# Mutating a minibinder against a CULT domain-containing protein

The target is a CULT domain-containing protein.

Target sequence: MSTANIETVTDLEEFVELTPTRPRKLVVCLQCRHHLADADDALFVDGLHEFELTNPHGIVHKFRCFRDALGCAIEGRPTAADTWFPGHTWRLASCGNCRTHLGWFFESEKSFYGLLTIKTTVTSLDEYTGST

Starting binder: QYADLFERGLMSVEELMRMPPEERRREMVRYLVAMRGMSEEEARRELDRQPSPEDAIMFALGP

The predicted pose of the binder on its target:
């Protein structure tokens, strides 16, 4: 590996003996492009990865579920089970960088994040880092 | 569809709590109307029922 720059990723992979392939798609904050989650952490809850729920006033909320979203900050106190996921409390999930509201952290023995599709976007790792 | 606050990316609990109370209430009403489909009267009523500003924010941004 030349001086740090044949690819630091190559050094890491060589060190770790080519571990299981990680997803190269990232979920990023639409506002500030902060890395929020990896596509590999996508989760199916009640058989769905993406929920589209219409409230009583006709407004549609769309979000995707992730088992982990390390780029998010969790805010507020946990509150009793919500109307969408019995057995879970929830707290607000925001961008760890720009702090915009991104969705919710639903907490139980099996916790997960719901990230709003209109507040997030998906990009490849190469595009995110500027690598081809 | 987002209130001006959302368009500027200011919707965090911390930022909302730092607003003057009247401005915070106005922005939260805008949010409830635009994003939760409430009437202004309903939004004001539900926000006024909350025991604290933090609880009002949780209600407005809740699922």
């Amino acid at each position: 590996m030349s001086t740090a720059n044949i690819e630091t990723v190559t050094d890491l992979e060589e060190f770790v003996e080519l571990t299981p392939t990680r997803p190269r798609k990232l979920v990023v904050c639409l506002q500030c492009r902060h890395h929020l989650a990896d596509a590999d952490d996508a989760l199916f809850v009640d058989g769905l990865h993406e929920f589209e729920l219409t409230n009583p006033h006709g407004i549609v909320h769309k979000f995707r579920c992730f088992r982990d979203a390390l780029g998010c900050a969790i805010e507020g106190r946990p509150t009793a089970a919500d109307t969408w996921f019995p057995g879970h409390t929830w707290r607000l999930a925001s961008c760890g960088n720009c702090r915009t509201h991104l969705g919710w952290f639903f907490e139980s023995e099996k916790s997960f994040y719901g990230l709003l599709t209109i507040k997030t976007t998906v990009t490849s790792l190469d595009e995110y880092t500027g690598s081809t | 569809q987002y209130a001006d606050l959302f368009e500027r990316g200011l919707m965090s609990v911390e930022e909302l709590m730092r607003m003057p109370p009247e401005e915070r209430r106005r922005e939260m009403v805008r949010y409830l109307v635009a994003m939760r489909g409430m009437s202004e009267e309903e939004a004001r009523r539900e926000l006024d029922r909350q025991p604290s500003p933090e609880d009002a924010i949780m209600f407005a941004l809740g699922p």

Every structure here, and every gain, loss or neutral effect, is a computational estimate rather than a measurement.

## Helices 1 and 4

Q: Binder M58, in helix 4, rests against target G76, W90 and L92. What does M58Q do?

A: Predicted affinity rises, and this variant becomes the template, the design on which further mutations are made. Q58 keeps the packing and adds a hydrogen bond to the backbone of target R77. Glutamine probably suits a site where nonpolar side chains lie beside an available backbone group.

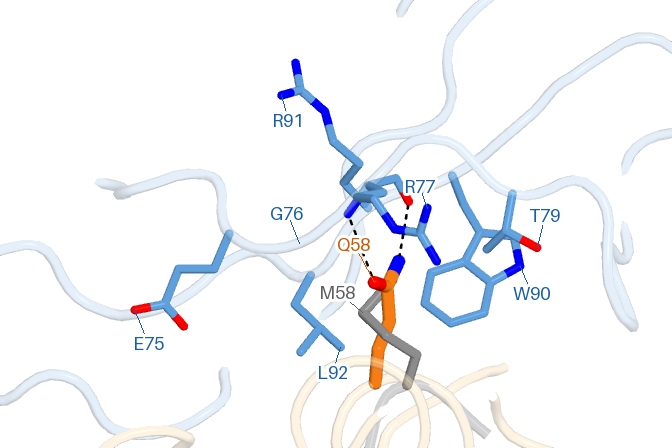
M58Q near target G76, R77, W90 and L92, with the old side chain gray, the new one orange and target residues blue. Dashes in these pictures mark polar contacts in a single prediction; the text follows the consensus of the predictions, so the two can differ.

Q: Binder E14, in helix 1, forms a salt bridge with target R99, while binder Q58 bonds to target R77. How does E14R with Q58L fare?

A: The pair is predicted to be severely damaging, so the template stays. The variant cannot be placed reliably on the target. Arginine may repel target R99, and leucine's side chain cannot hydrogen-bond, but their effects are not separated.

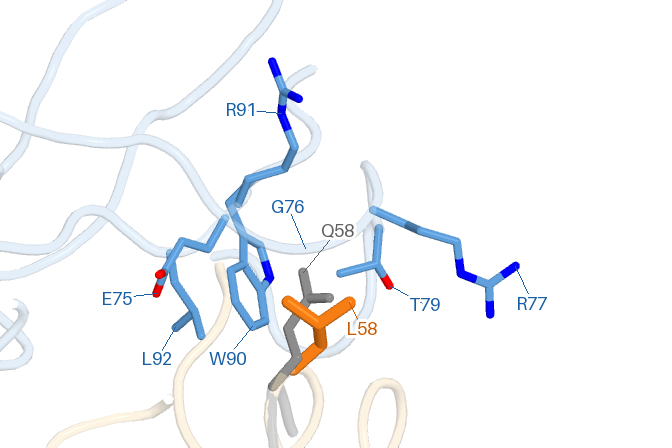
Q58L, overlaid on the earlier design's pose, near target R77, W90 and L92.

## The terminal loops and helix 2

Q: Binder S12, just before helix 1, lies against target R99, and the binder's terminal P63 nestles among target W84, W90 and W104. What follows from S12D with P63V?

A: Predicted affinity falls, and neither mutation is kept. D12 still meets target R99, while V63 retains the tryptophans and also reaches target D82 and F106. These contacts do not explain the loss.

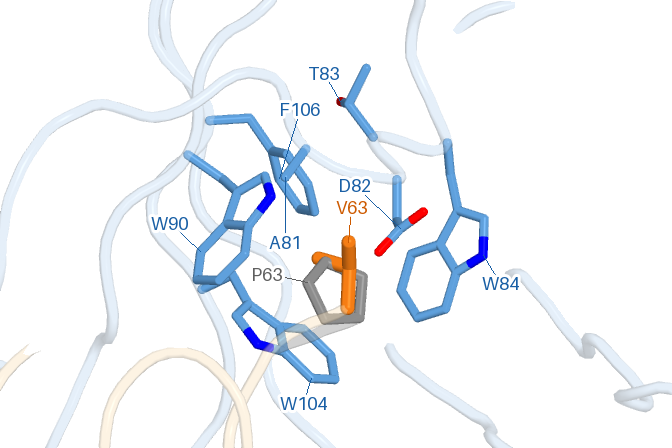
P63V among target D82, W84, W90, W104 and F106.

Q: The backbone of binder G9, in the N-terminal loop, hydrogen-bonds to target T100 and K119. What is the effect of G9A?

A: It is predicted to be tolerated, with about the same affinity, and the template keeps glycine. A9 loses those bonds and only grazes target Q31, which suggests that they contribute little here.

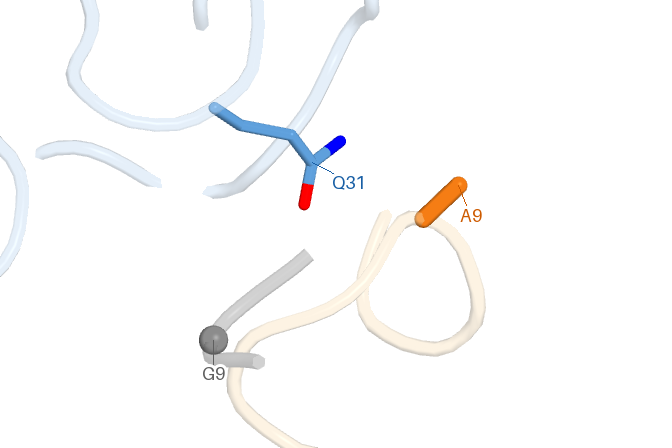
G9A near target Q31, with the old binder overlaid on the new pose.

Q: Binder loop residue L10 leans on target Q31. In helix 2, binder R36 makes a backbone hydrogen bond to target N55 and a salt bridge with target D82. What happens with L10H and R36K?

A: Together they are predicted to be advantageous, and both enter the template. H10 brushes target Q31 and T100, and K36 keeps the backbone bond without the salt bridge. Binder M11 gains a backbone bond to target T100, so a better-seated loop may be responsible, though neither mutation can be credited alone.

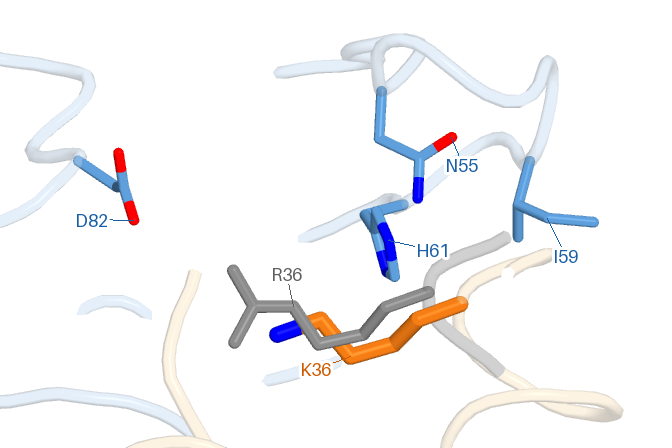
R36K beside target N55, H61 and D82.

Q: Binder G62, in the C-terminal tail, makes only glancing contact with target W90, L92 and W104. What does G62I bring?

A: Predicted affinity falls steeply, and glycine stays. No trustworthy bound arrangement emerges. Isoleucine branches right beside the backbone, which may keep the tail from settling against the target's tryptophans.

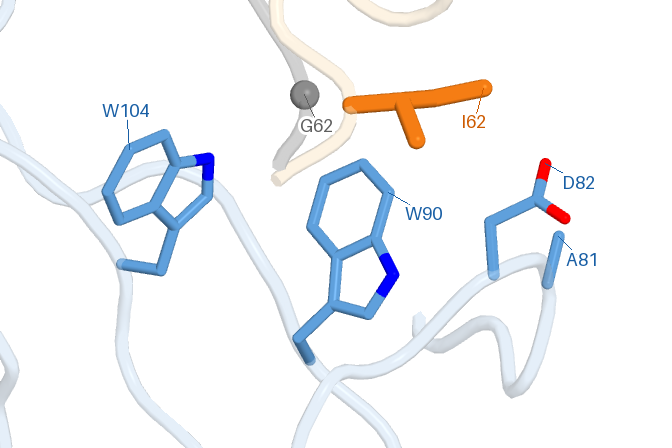
G62I near target D82, W90 and W104.

## Around the binder's N-terminal loop

Q: Binder H10 lightly touches target Q31 and T100, V13 in helix 1 sits against target E75, and loop residue M38 skims target H57. How do H10Y, V13A and M38G fare together?

A: The combination is predicted to be damaging and is dropped. Y10 lies against target K119, A13 only grazes target E75 and L92, and G38 has no lasting contact. Backbone bonds vanish between binder G9 and target K119, and between binder M11 and target T100 and H101, suggesting a displaced loop.

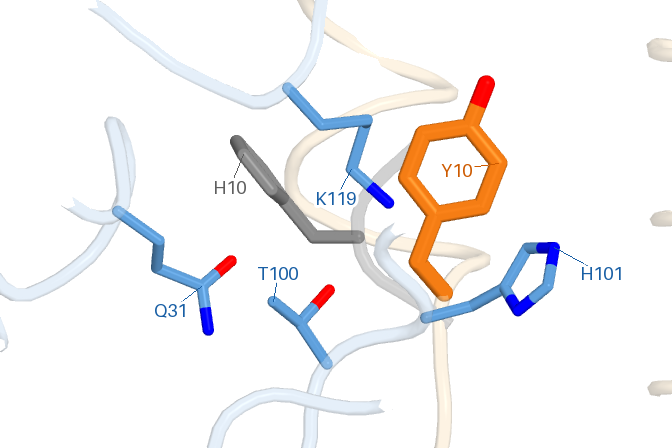
H10Y near target Q31, T100, H101 and K119.

Q: Binder H10 lies loosely by target Q31 and T100, and the backbone of binder K36 bonds to target N55. What about H10E with the reversion K36R?

A: Predicted affinity falls, leaving the template unchanged. R36 recovers its salt bridge with target D82, but E10 finds no stable partner, and binder G9 and M11 lose backbone bonds to target K119 and T100, respectively. The salt bridge apparently cannot offset a disturbed loop.

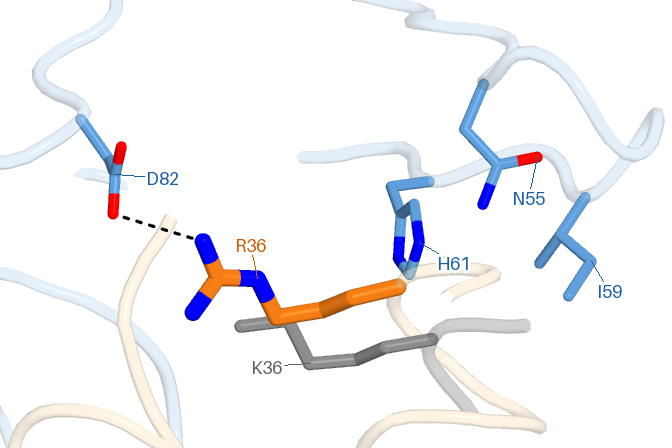
K36R beside target N55, H61 and D82.

Q: Binder H10, near target Q31 and T100, and binder S12, against target R99, flank M11. What comes of H10M with S12P?

A: A large fall in predicted affinity rules the pair out. The new side chains touch the same partners, yet binder M11 loses its backbone bonds to target T100 and H101, and binder E42 its bond to target H57. Proline restricts backbone shape and may pull its neighbour out of alignment, although it is not tested alone.

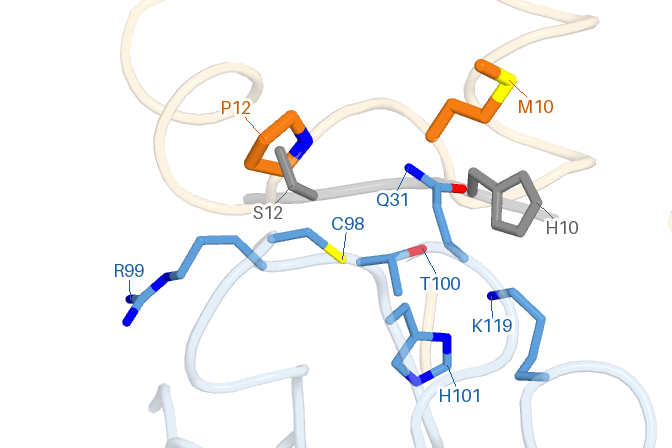
H10M and S12P near target Q31, R99, T100 and H101.

## Helix 4 and the tail

Q: Binder E14 now only brushes target R99. In helix 4, binder L61 presses against target L92 and H101, with backbone bonds to target H101 and W104. What do E14A and L61M do?

A: They are predicted to be damaging and are not carried forward. A14 has no persistent contact. M61 packs much as leucine does but loses the bond to target H101, while binder M11 loses its bond to target T100. Flexible methionine may seat the helix less firmly, or the missing glutamate may matter.

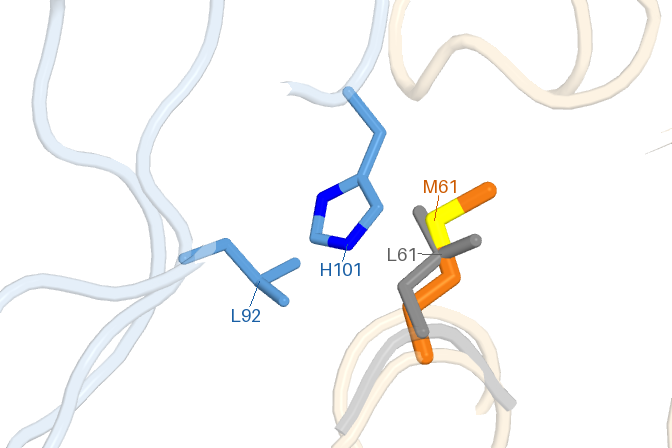
L61M beside target L92 and H101.

Q: Binder G9 bonds to target K119, Q58 covers target G76, W90 and L92 while bonding to R77, and L61 meets target L92 and H101. How does a variant with G9S, Q58G and L61F behave?

A: Its predicted affinity falls sharply, and the template stands. The modelled complex is too uncertain to supply contacts. Glycine removes a packing side chain and tends to weaken helices, while phenylalanine may crowd its site, but the cause is unresolved.

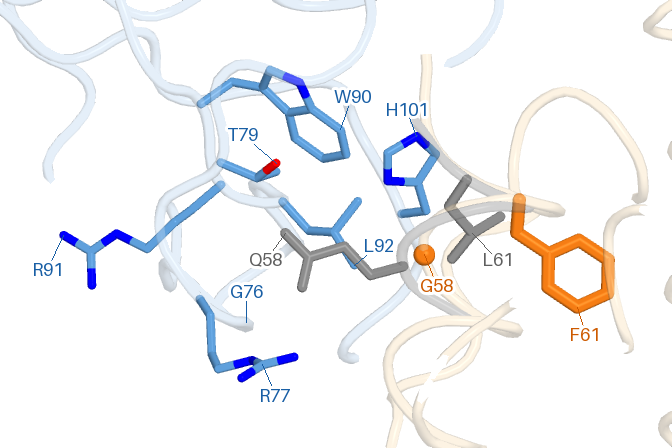
Q58G and L61F, overlaid on the earlier design's pose, near target R77, W90, L92 and H101.

Q: Binder H10 skims target Q31 and T100, K36 bonds to target N55, and Q58 bonds to target R77. What is the result of H10L, K36R and Q58R?

A: This set is predicted to be highly damaging and is discarded. No dependable binding position is found. Arginine at binder position 58 would bring positive charge near target R77, one plausible cause among the three mutations.

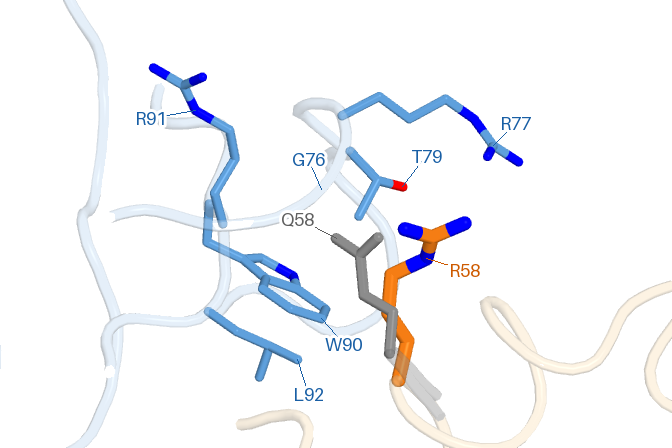
Q58R near target R77, T79, W90 and L92.

Q: Binder F6, in the N-terminal loop, has no regular target partner, and binder G62 just reaches target W90, L92 and W104. What happens with F6D and G62Q?

A: Predicted affinity rises, and the variant becomes the template. D6 stays without a partner, while Q62 rests on target W90. Binder L5 now meets target I118, Q58 bonds to target T79, and P63 reaches target F106, although L61 loses its backbone bond to target H101. Position 62 can therefore hold a side chain, perhaps provided it is unbranched near the backbone. F6D may share in the gain.

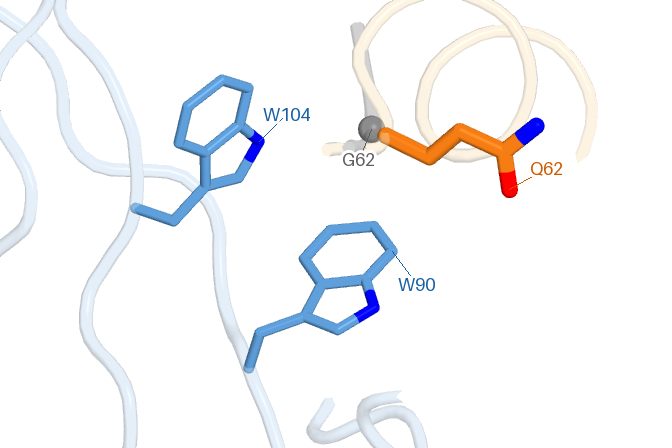
G62Q beside target W90 and W104.

## The start of helix 1

Q: Binder M11 pairs backbone to backbone with target H101, and binder S12 contacts target R99. What do M11R and S12T change?

A: Predicted affinity falls a long way, so neither is retained. T12 still contacts target R99, but R11 has no stable hold. Binder G9 also lets go of target K119, and V13 of target E75. A positive charge near target R99 may unseat the loop, though threonine could contribute.

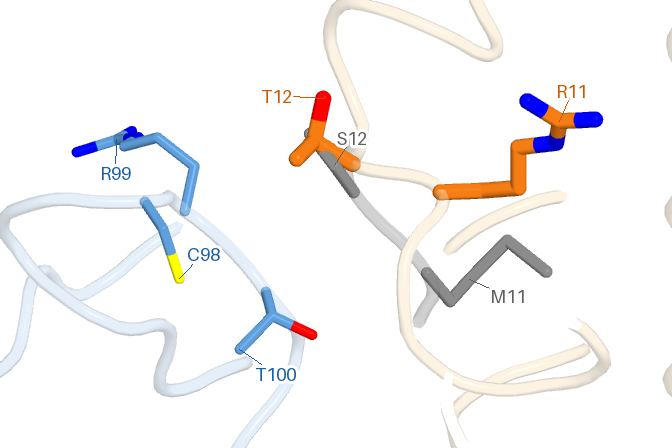
S12T and M11R near target C98, R99 and T100.

Q: Binder G9 and M11 make backbone bonds to target K119 and H101, respectively, and binder V13 touches target E75. How do G9N, M11I and V13Y fare?

A: The three are predicted to be advantageous together and join the template. N9 and I11 keep their backbone bonds and now also pack against those same partners, while Y13 spreads across target E75, G76 and L92. Binder S12 gains a bond to the backbone of target R99. The broader packing probably outweighs any repulsion as binder E14 comes close to target E75.

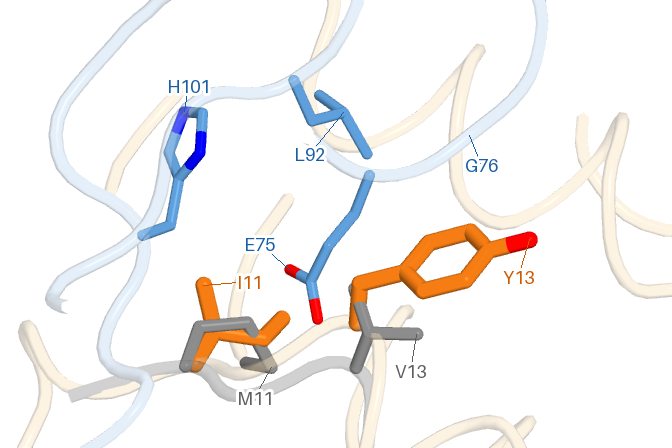
M11I and V13Y against target E75, G76, L92 and H101.

## The glutamates and terminal loops

Q: Binder E14 forms a salt bridge with target R99 but lies near the like-charged target E75. Binder P63 sits among target W84, W90, W104 and F106. What follows from E14I with P63I?

A: The variant is predicted to be strongly damaging and is set aside. I14 touches target R99 without the charge pairing, and I63 leaves the aromatic pocket for a backbone bond to target H61. Binder Q62 gains a bond to the backbone of target D82, but K36 and Q58 lose theirs to target N55 and T79. Emptying the pocket is a likely cost, possibly compounded by the lost salt bridge.

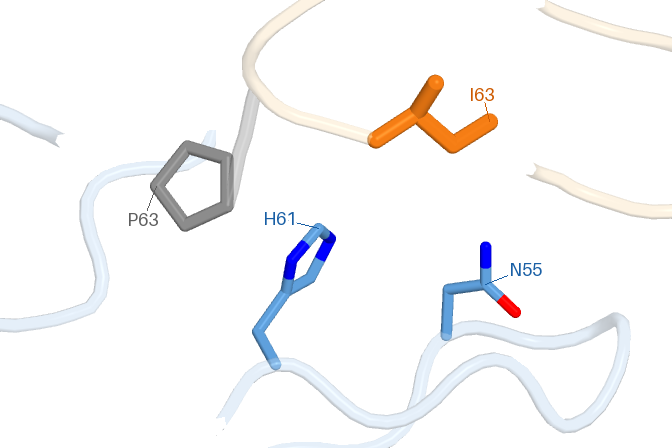
P63I near target N55 and H61, with the old binder overlaid on the new pose.

Q: Binder H10 now hydrogen-bonds to target Q31 and T100, and binder E42, in helix 3, to target H57. What do H10R and E42S do?

A: They are predicted to be tolerated, with no clear change in affinity, and the template is retained. R10 only grazes target Q31, and S42 makes no lasting contact. Binder S12 and P63 lose packing against target R99 and W84, while binder I11 gains a backbone bond to target T100. That bond may compensate, or the lost contacts may be minor.

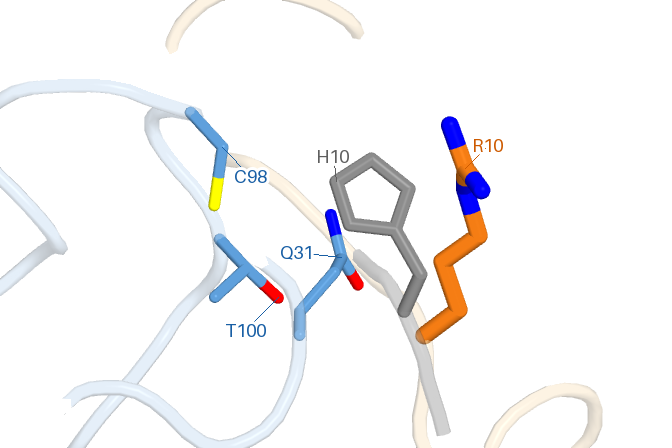
H10R near target Q31, C98 and T100.

## The whole interface

The best design overall carries F6D, G9N, L10H, M11I, V13Y, R36K, M58Q and G62Q. Its predicted affinity is far above that of the starting binder, and its interface is modelled with confidence.

Final binder: QYADLDERNHISYEELMRMPPEERRREMVRYLVAMKGMSEEEARRELDRQPSPEDAIQFALQP

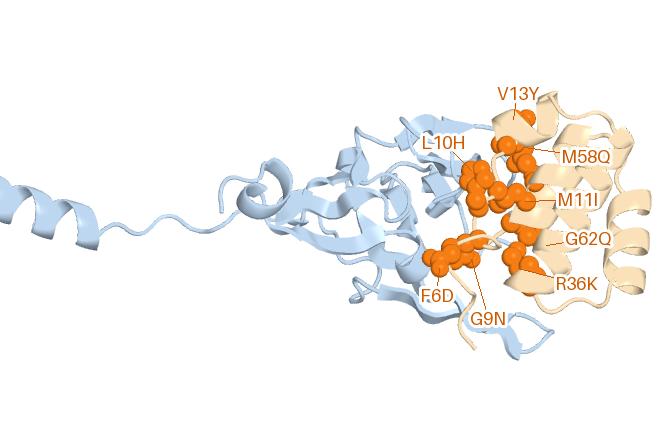
The final complex, with the target pale blue, the binder pale orange and side chains that differ from the start shown as orange spheres.

In helix 4 and the tail, the predictions favor side chains that fit the surface around target W90, L92 and W104. The clearest preference is glutamine at binder position 58, which combines packing with hydrogen bonds to target R77 and T79. Variants with leucine, glycine or arginine there all fare much worse, though each carries other mutations. The favored tail continues with L61, Q62 and a compact P63 in the aromatic pocket. Isoleucine at 62 is predicted to be damaging on its own, and variants with valine or isoleucine at 63 also lose ground.

At binder positions 9 to 14, the predictions favor a loop that keeps the backbone of residue 11 paired with target H101, since every variant seen to lose that pairing fares worse. The preferred combination has polar N9 and H10, nonpolar I11, small S12, aromatic Y13 and acidic E14 facing target R99. Arginine at 11 or 14 and proline at 12 appear best avoided, although this evidence comes from combined mutations.

Elsewhere, the favored design keeps backbone bonds from binder M35 and K36 to target H61 and N55, and a salt bridge from binder D55, never mutated, to target R77. The salt bridge to target D82 and the bond from binder E42 to target H57 appear dispensable. Overall, the predictions favor added packing that leaves the backbone pairing intact and the aromatic pocket filled.